A nanobody against a MoaD/ThiS family protein from Nitrospirales

The surface that the nanobody covered on its target, a MoaD/ThiS family protein from Nitrospirales, combined hydrophobic side chains on β-strands with a group of basic residues, neighbouring loops and the C-terminal segment. All structures described here, and all gains, losses and unchanged outcomes, were computed rather than measured.

Target sequence: MVTVLLFGQSLKDIVGASELQFEITEGTTLKSLIDAHPDPLEGLMTFLAKSEVLVTVNRKVAVIDSPIRDGDTIKLTHQTNPIFDGARWHNP

Starting nanobody sequence: QVQLVETGGGLVQPGGSLRLSCTASGFTVGDYNMTWYRQAPGKQRELVAVIFSEDDDTNYTDSVRGRFTISRDNTKNMVYLQMNSLKPEDTAVYYCNVFNSKSWGQGTQVTVSS

Predicted starting complex, target first:
Amino acid sequence: MVTVLLFGQSLKDIVGASELQFEITEGTTLKSLIDAHPDPLEGLMTFLAKSEVLVTVNRKVAVIDSPIRDGDTIKLTHQTNPIFDGARWHNP
Amino acid sequence: QVQLVETGGGLVQPGGSLRLSCTASGFTVGDYNMTWYRQAPGKQRELVAVIFSEDDDTNYTDSVRGRFTISRDNTKNMVYLQMNSLKPEDTAVYYCNVFNSKSWGQGTQVTVSS
């Protein structure tokens, strides 16, 4: 079993949950996991393609092609960029 | 106005320690996923550490795990990077940022050399 945590409301809305668990086979990746479960996970690929999602596996910074193993925790985090929402960037 | 200012870099011997500080203004660091990145000469900027707003957990790139610690102080609106057991390979300009921001400060130089 791997645990997938969805951080950020956009990801939670797509998946319909904040936490999911999946059984996996040896030698798989996060991309393969998503491809195997399109019902809850298909919509995530749009966000992942935009480089707006931080992927971590077992507290290590990762990518969708990174290997995943039984007992791993995968965190997918989406955040809008608040610095550009009506704010002026100021660099001293 | 939104601003992030990195301080605390310097020259240190291998095996030494440094603590980097990031002072934020114009927003609350606790509401966002805060990151440290670094850029060594001739290399692309890489994510080093993140502290997550939803659960306060921390995650690291493999090369610094066990040696670096990201933390924050919401009272002072600051983010820190404690760097222990420094190696010459850690030499870089270090940047604090909000995850998924396209704007970067000047950073703070860390040089690890004997």
């Amino acid at each position: 079993m791997v645990t997938v945590l969805l951080f950020g409301q956009s990801l939670k809305d797509i998946v319909g949950a904040s936490e999911l668990q999946f059984e996996i086979t040896e030698g798989t990746t996060l991309k393969s996991l998503i491809d195997a479960h399109p019902d809850p996970l298909e919509g995530l690929m749009t966000f992942l393609a935009k480089s707006e999602v931080l992927v971590t596996v077992n507290r290590k910074v990762a990518v969708i092609d990174s290997p995943i193993r039984d007992g791993d925790t995968i965190k997918l985090t989406h955040q809008t960029n608040p610095i550009f929402d009506g704010a002026r960037w100021h660099n001293p | 106005q939104v601003q992030l200012v990195e301080t605390g870099g310097g020259l240190v011997q291998p095996g030494g320690s440094l603590r980097l500080s990031c002072t934020a203004s114009g927003f609350t660091v606790g509401d966002y996923n805060m990151t440290w990145y670094r850029q060594a000469p001739g290399k692309q900027r890489e994510l080093v550490a993140v502290i997550f707003s939803e659960d306060d957990d921390t995650n690291y790139t493999d090369s610094v795990r066990g040696r670096f610690t990201i933390s924050r102080d919401n009272t002072k609106n600051m983010v820190y990077l404690q760097m222990n057991s420094l190696k010459p390979e850690d030499t870089a300009v270090y940047y604090c940022n909000v995850f998924n921001s396209k704007s970067w400060g000047q950073g703070t130089q860390v040089t690890v050399s004997s």

Residues were numbered sequentially along each chain, not by an antibody scheme. In the starting model, the binder's CDR2 lay against target Phe7, Leu54, Thr56 and Thr77, and its acidic residues paired with target Lys12, Arg59 and Lys75. Binder framework residue Tyr60 made backbone-to-backbone hydrogen bonds with target Arg59 and Val61. CDR1 and CDR3 converged on target Gln79, while the binder's N-terminus rested on target Trp89 and His90. Each step introduced substitutions into the best binder so far, called the reference, and was judged against it.

The first step, Asn59→Tyr, was predicted to destabilize the complex strongly. The asparagine had hydrogen-bonded to target Thr56 and lain against both that residue and target Arg59. The variant could not be placed reliably, perhaps because an aromatic ring was too large for a site occupied by a small amide.

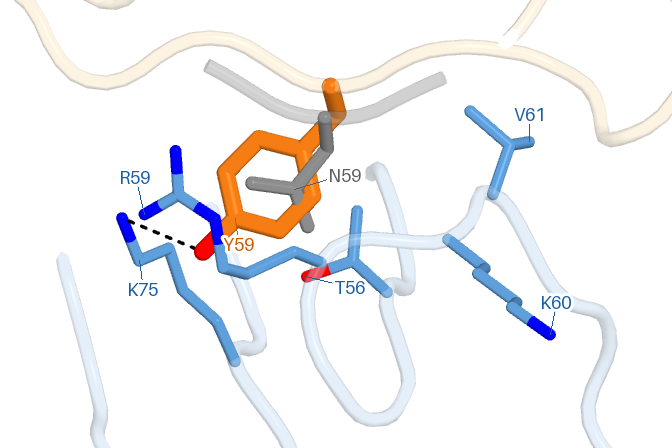
Asn59→Tyr, with the old side chain in gray, the new one in orange and target residues, including Thr56, Arg59 and Lys75, in blue. Throughout, dashed lines are the polar contacts of just the one model drawn; a bond that most other predictions lack is treated as absent in the text.

Asn100→Lys led to a large predicted destabilization. In CDR3, the asparagine had touched target Glu52 and hydrogen-bonded to the backbone of target Gln79, while its own backbone bonded to target Asn81. Although lysine could in principle pair with the glutamate, no dependable arrangement emerged to support that idea.

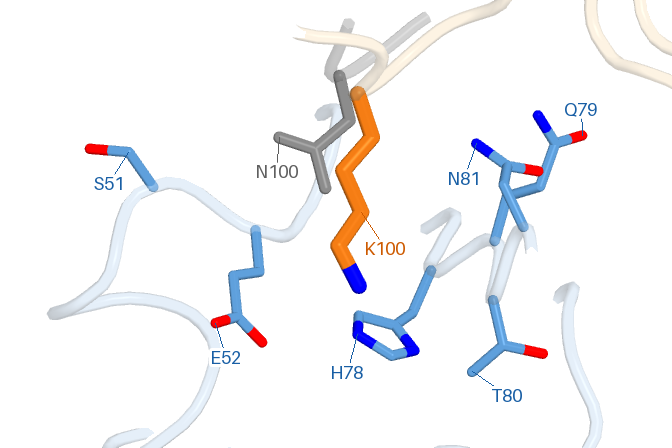
Asn100→Lys beside target Glu52, Gln79 and Asn81.

With Asp55→Ser, the complex was predicted to be far less stable. The aspartate had rested on target Phe7 and formed a salt bridge with target Lys75. The variant's position was uncertain, but serine carries no charge, so loss of the ion pair was a plausible cause.

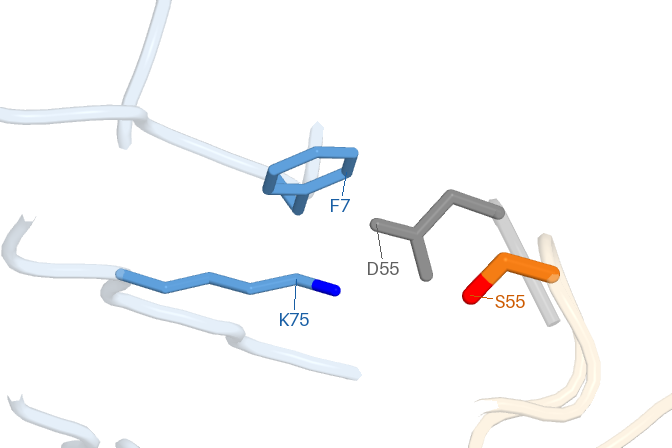
Asp55→Ser with target Phe7 and Lys75.

Phe99→Leu was predicted to stabilize the complex and became part of the reference. Phenylalanine had lain across target Glu52, Val53 and Leu54, whereas leucine met target Leu54, Thr77 and Gln79. Its backbone kept the hydrogen bond to target Gln79 and added one to Asn81, and binder Asn100 gained a bond to the backbone of target Glu52. The smaller hydrophobic side chain may have let CDR3 settle into a better hydrogen-bonding position.

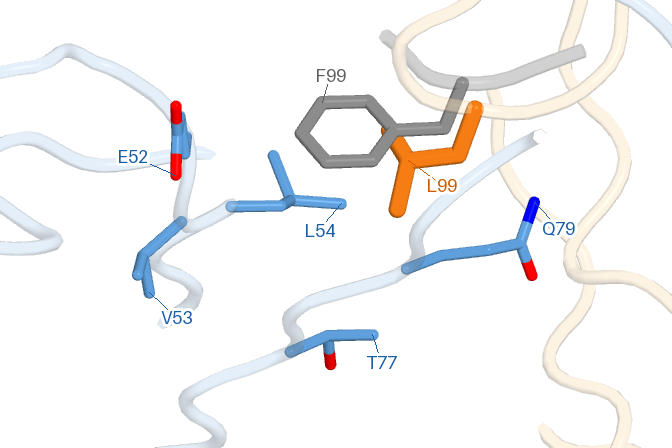
Phe99→Leu among target Glu52, Val53, Leu54, Thr77 and Gln79.

The combination Asn33→Tyr + Asp55→Tyr + Leu99→Ile was predicted to destabilize the complex severely. It removed an amide bonded to target Gln79 and the charge paired with target Lys75, and it put a β-branched residue in place of the newly adopted leucine. Without a trustworthy model of the variant, these effects could not be separated.

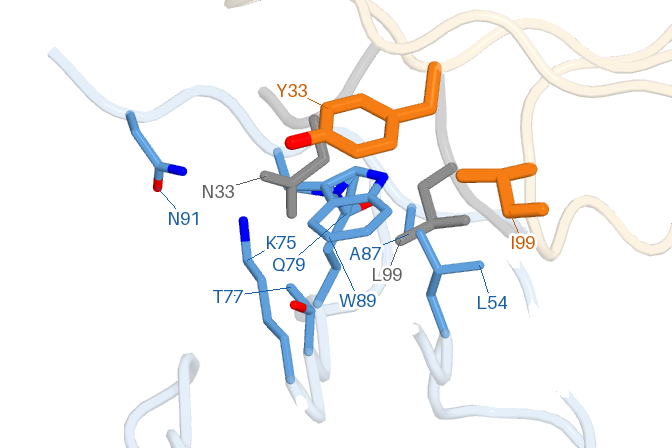
Leu99→Ile and Asn33→Tyr near target Leu54, Lys75, Thr77 and Gln79.

Asn100→Gly lowered the predicted stability sharply. In the reference, this asparagine hydrogen-bonded to the backbones of target Glu52 and Gln79. Glycine has no side chain to make those bonds and also makes a loop more flexible, either of which might explain why the binder found no well-defined position.

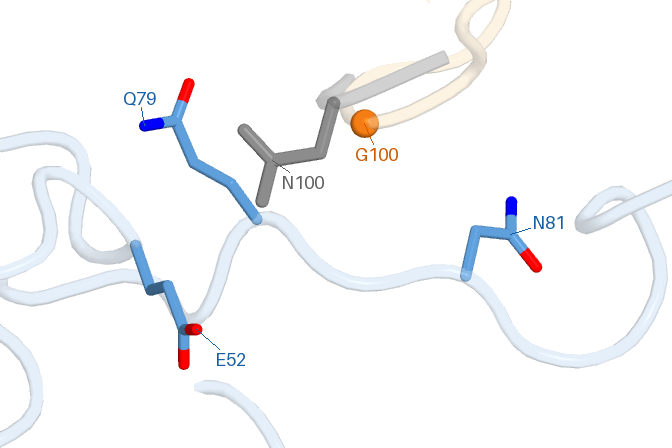
Asn100→Gly with target Glu52, Gln79 and Asn81.

For Asn33→Leu + Glu54→Asp + Ser101→Arg, the prediction was a strong destabilization, with no reliable binding geometry. Leucine could not reproduce the side-chain hydrogen bond to target Gln79. The glutamate had reached target Phe7, Lys12 and the Gly8 backbone, which a shorter aspartate might fail to do, and the serine had only grazed the target. Any of the substitutions could have contributed.

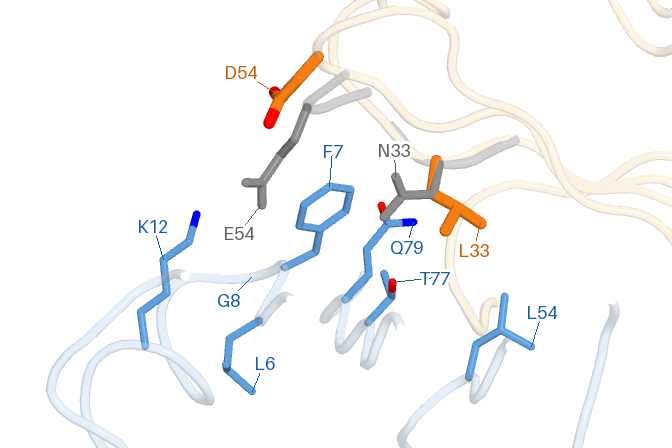
Glu54→Asp and Asn33→Leu, superimposed on the earlier design's pose, near target Phe7, Gly8, Lys12 and Gln79.

Ser101→Lys on its own was predicted to destabilize the complex greatly. The serine had made only glancing contact with target Asn81 and Phe84, and the variant could not be positioned with confidence. Lost contacts thus explained little, although the site may have lacked room for a long, charged side chain.

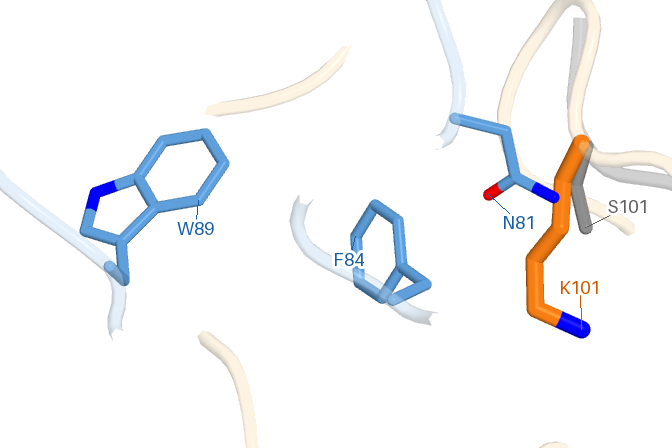
Ser101→Lys near target Asn81, Phe84 and Trp89.

Asn100→Tyr gave a complex predicted to be less stable than the reference. The asparagine's hydrogen bonds to the backbones of target Glu52 and Gln79 gave way to bonds with those of Val53 and Leu54, and the tyrosine lay along target residues 52 to 54. The added packing apparently did not compensate for the original polar links.

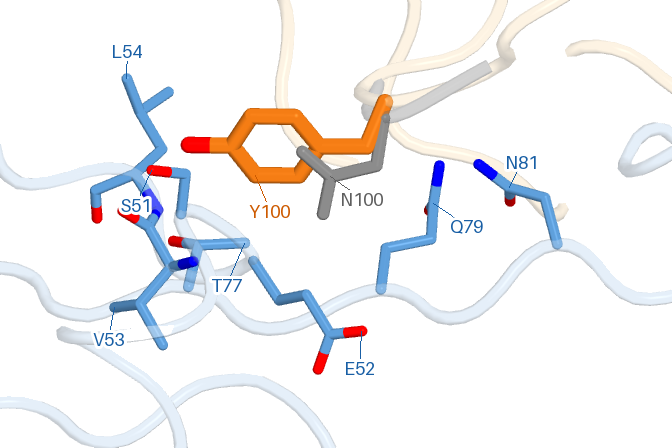
Asn100→Tyr beside target Glu52, Val53, Leu54 and Gln79.

Together, Glu54→Arg + Asp55→Glu + Asn100→Val were predicted to be highly destabilizing. The step reversed the charge facing target Lys12, lengthened the partner of target Lys75 and removed the amide bonded to the target backbone at Glu52 and Gln79. Charge repulsion was one possible cause, but the binder's placement was too uncertain to tell.

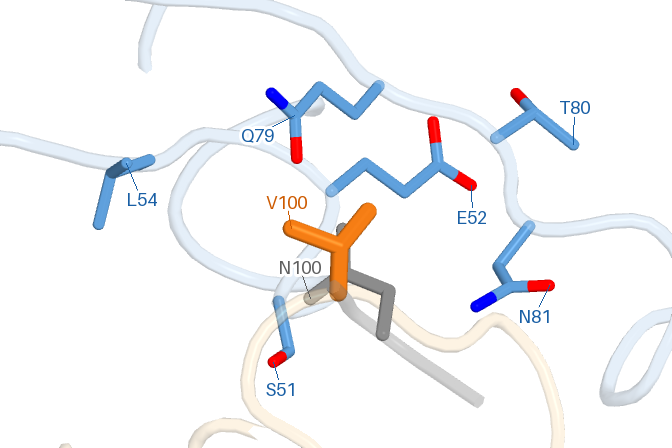
Asn100→Val near target Glu52, Leu54, Gln79 and Asn81.

After Asp57→Tyr, predicted stability fell steeply. The aspartate had formed salt bridges with target Arg59 and Lys75. No convincing model of the variant complex emerged, consistent with a bulky, neutral ring being a poor replacement for a carboxylate between basic side chains.

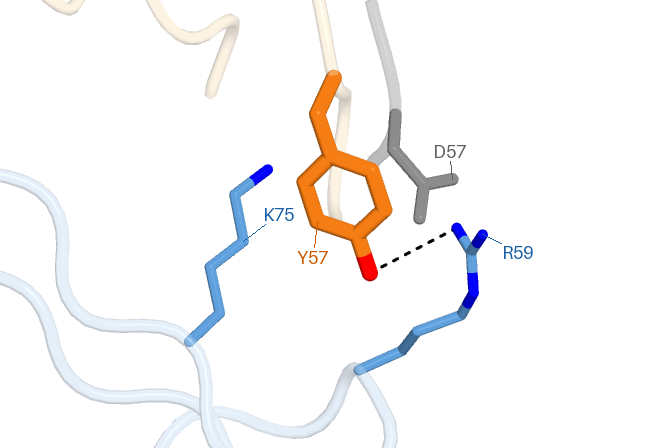
Asp57→Tyr with target Arg59 and Lys75.

Tyr32→Trp + Asn33→Lys + Leu99→Met was predicted to destabilize the complex substantially. Each replaced residue had contacted target Gln79, with the tyrosine also touching target Phe84 and the leucine target Leu54 and Thr77. Larger or longer side chains may have crowded the glutamine, although the new contacts could not be established.

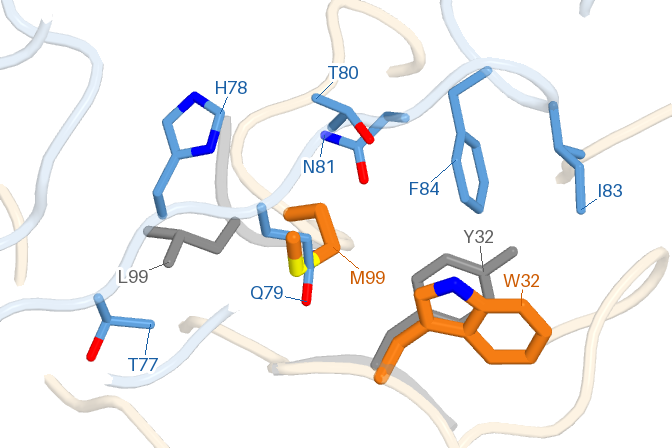
Leu99→Met and Tyr32→Trp, superimposed on the earlier design's pose, near target Thr77, Gln79, Asn81 and Phe84.

The step Val50→Ile + Asn97→Tyr + Ser101→Met produced a large predicted destabilization and left the binding geometry unresolved. Only the valine had been in firm contact, against target Leu54. The asparagine had no consistent partner on the target, and the serine merely brushed it. Every substitution added bulk, but none could be singled out as the cause.

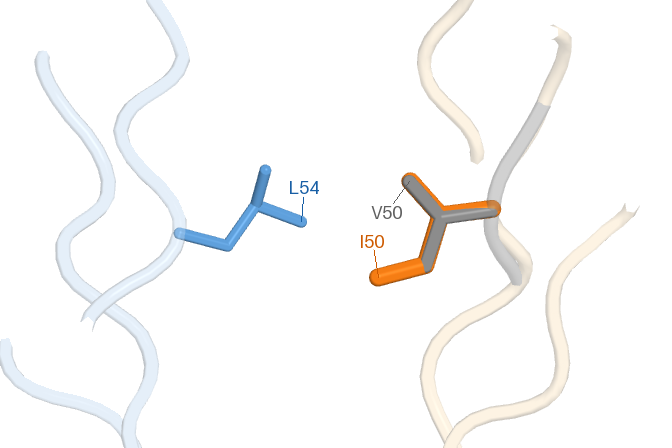
Val50→Ile, superimposed on the earlier design's pose, beside target Leu54.

Phe52→Ile raised the predicted stability of the complex and was carried forward alongside Leu99. The ring had contacted target Phe7, Leu54, Lys75 and Thr77, of which isoleucine retained Phe7 and Thr77. Packing was also lost between binder Leu47 and target Leu54, and between binder Leu99 and target Gln79. The contacts therefore did not explain the gain, though a smaller hydrophobic residue may have fitted the strands with less strain.

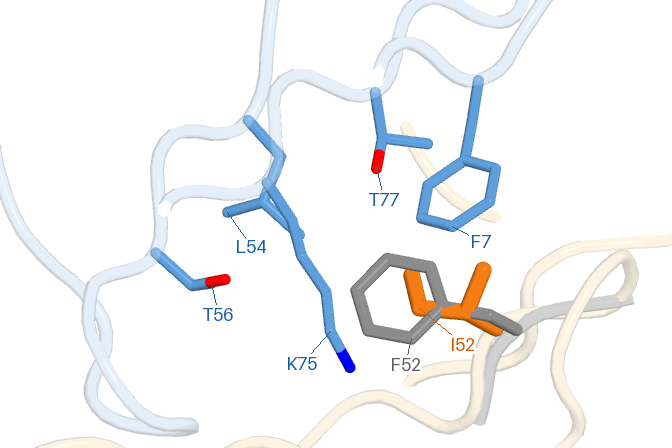
Phe52→Ile among target Phe7, Leu54, Thr56, Lys75 and Thr77.

Asp57→Glu was predicted to destabilize the complex, and the reference stayed as it was. Glutamate kept the salt bridge to target Lys75 and still lay against target Arg59, but no longer formed an ion pair with it. In this setting, the extra methylene seemed to place the charge less favourably.

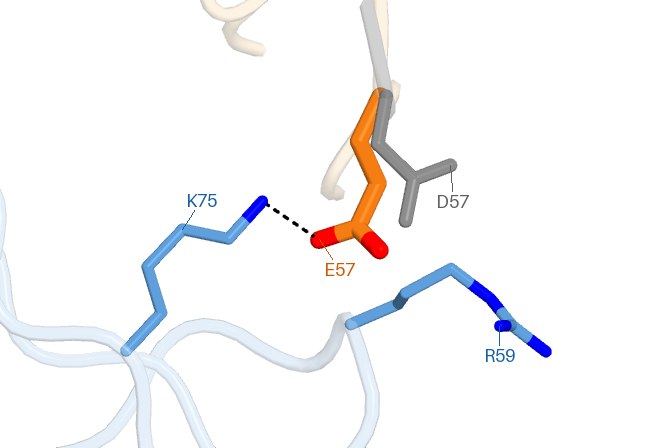
Asp57→Glu with target Arg59 and Lys75.

For Gly30→Glu + Asp57→Glu + Asn100→Gly, the computed effect was destabilizing. Binder position 30 made no lasting target contact before or after, and this time Glu57 paired with both target Arg59 and Lys75. Binder Gly100 lost the asparagine's hydrogen bonds and only skimmed target Asn81, while binder Leu99 lost its backbone bond to target Gln79. A loosened CDR3 would agree with the earlier result for glycine alone, although this step did not isolate it.

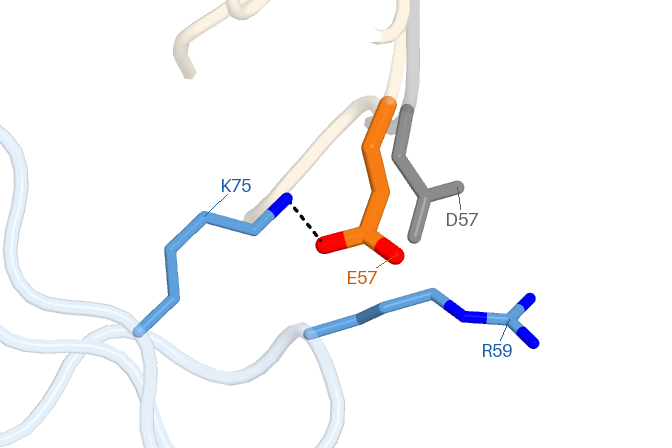
Asp57→Glu in the combined variant, beside target Arg59 and Lys75.

Asp57→Glu + Thr58→Gly + Val98→Leu was predicted to stabilize the complex, and all three substitutions entered the reference. Binder Glu57 held salt bridges to target Arg59 and Lys75, and Gly58, like the threonine, hardly met that arginine. Binder Leu98 kept the valine's contact with target Phe84 and extended to Asn81. Elsewhere, binder Phe27, Thr61 and Leu99 gained packing against target Ile83, Val61 and Gln79, respectively, while binder Tyr32 left target Phe84 and binder Ile52 left target Thr77. Because Asp57→Glu alone had been unfavourable, the benefit probably depended on fuller packing at position 98, greater backbone freedom at position 58, or both.

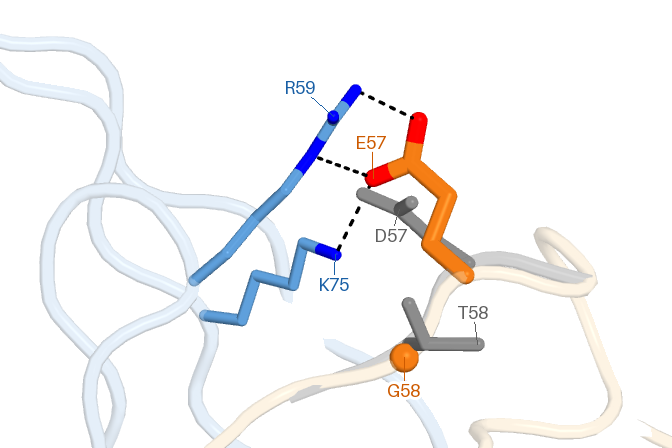
Asp57→Glu and Thr58→Gly beside target Arg59 and Lys75.

Tyr32→Gln left the predicted stability essentially unchanged and was not adopted. The ring's packing against target Gln79 and Ile83 was exchanged for a hydrogen bond to Gln79. Binder Asn59 gained a hydrogen bond to target Lys75, but binder Phe27 lost contact with target Ile83, and binder Leu99 lost its backbone bond to target Gln79. These changes appeared to cancel.

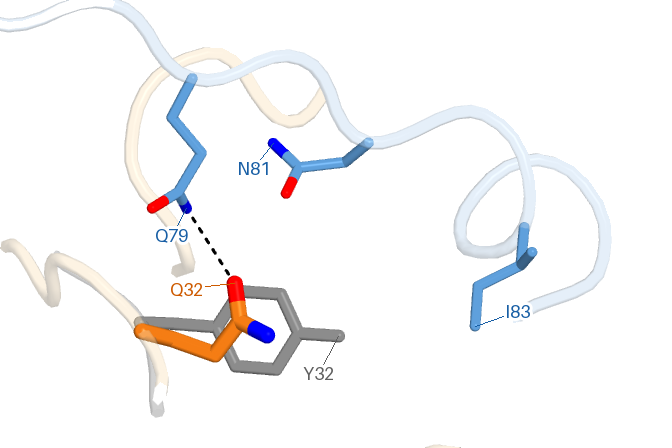
Tyr32→Gln near target Gln79, Asn81 and Ile83.

Gly58→Arg was predicted to destabilize the complex strongly. Both residues made only marginal contact with target Arg59, and binder Ile52 even regained its packing against target Thr77, so direct contacts did not account for the loss. A positive charge near the target's basic patch, or reduced freedom in the binder's backbone, may have been responsible.

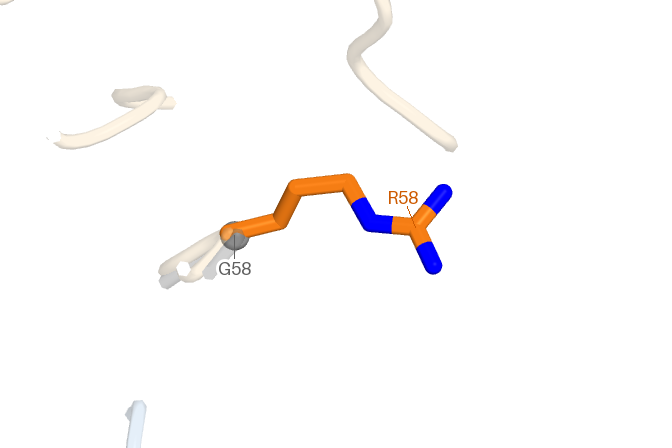
Gly58→Arg, with no target residue close enough to be drawn.

The best design overall carried Phe52→Ile + Asp57→Glu + Thr58→Gly + Val98→Leu + Phe99→Leu. It was predicted to form a far more stable complex than the starting nanobody, and its interface was modelled with confidence.

Final nanobody sequence: QVQLVETGGGLVQPGGSLRLSCTASGFTVGDYNMTWYRQAPGKQRELVAVIISEDDEGNYTDSVRGRFTISRDNTKNMVYLQMNSLKPEDTAVYYCNLLNSKSWGQGTQVTVSS

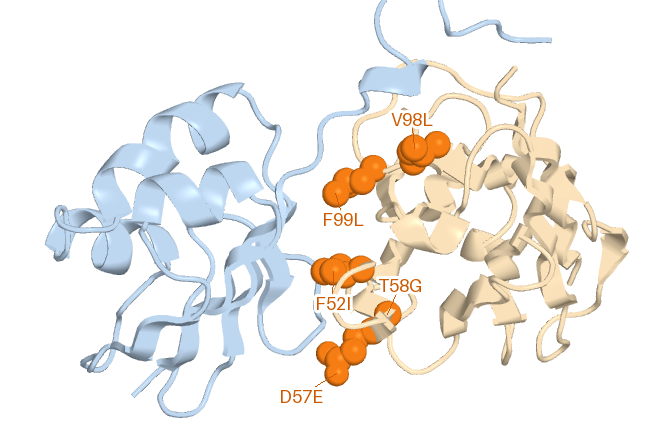
The whole final complex, with the target in pale blue, the binder in pale orange and the side chains that differ from the start as orange spheres.

Taken together, the predictions favoured an acidic CDR2 facing the target's basic residues, with binder Glu54 paired to target Lys12, binder Asp55 to target Lys75, and a carboxylate at binder position 57 to target Arg59 and Lys75. Glutamate at 57 was favoured only in the company of Gly58 and Leu98. At binder positions 52 and 99, isoleucine and leucine, respectively, each did better than phenylalanine when tested alone, suggesting a preference for medium-sized aliphatic side chains. Binder Leu98 against target Asn81 and Phe84 fitted that pattern but was supported only as part of a combination.

The favoured designs also kept small amides at the polar contacts: binder Asn33 on target Gln79, binder Asn59 beside target Thr56, and binder Asn100 on the target backbone at Glu52 and Gln79. Backbone hydrogen bonds from binder Tyr60 and Leu99 completed the modelled interface, and position 32 accepted either tyrosine or glutamine. The predictions argued against removing the negative charge at binder positions 55 or 57, placing tyrosine at 59, replacing Asn100, or introducing long basic side chains at 58 or 101, even though those last two positions scarcely touched the target.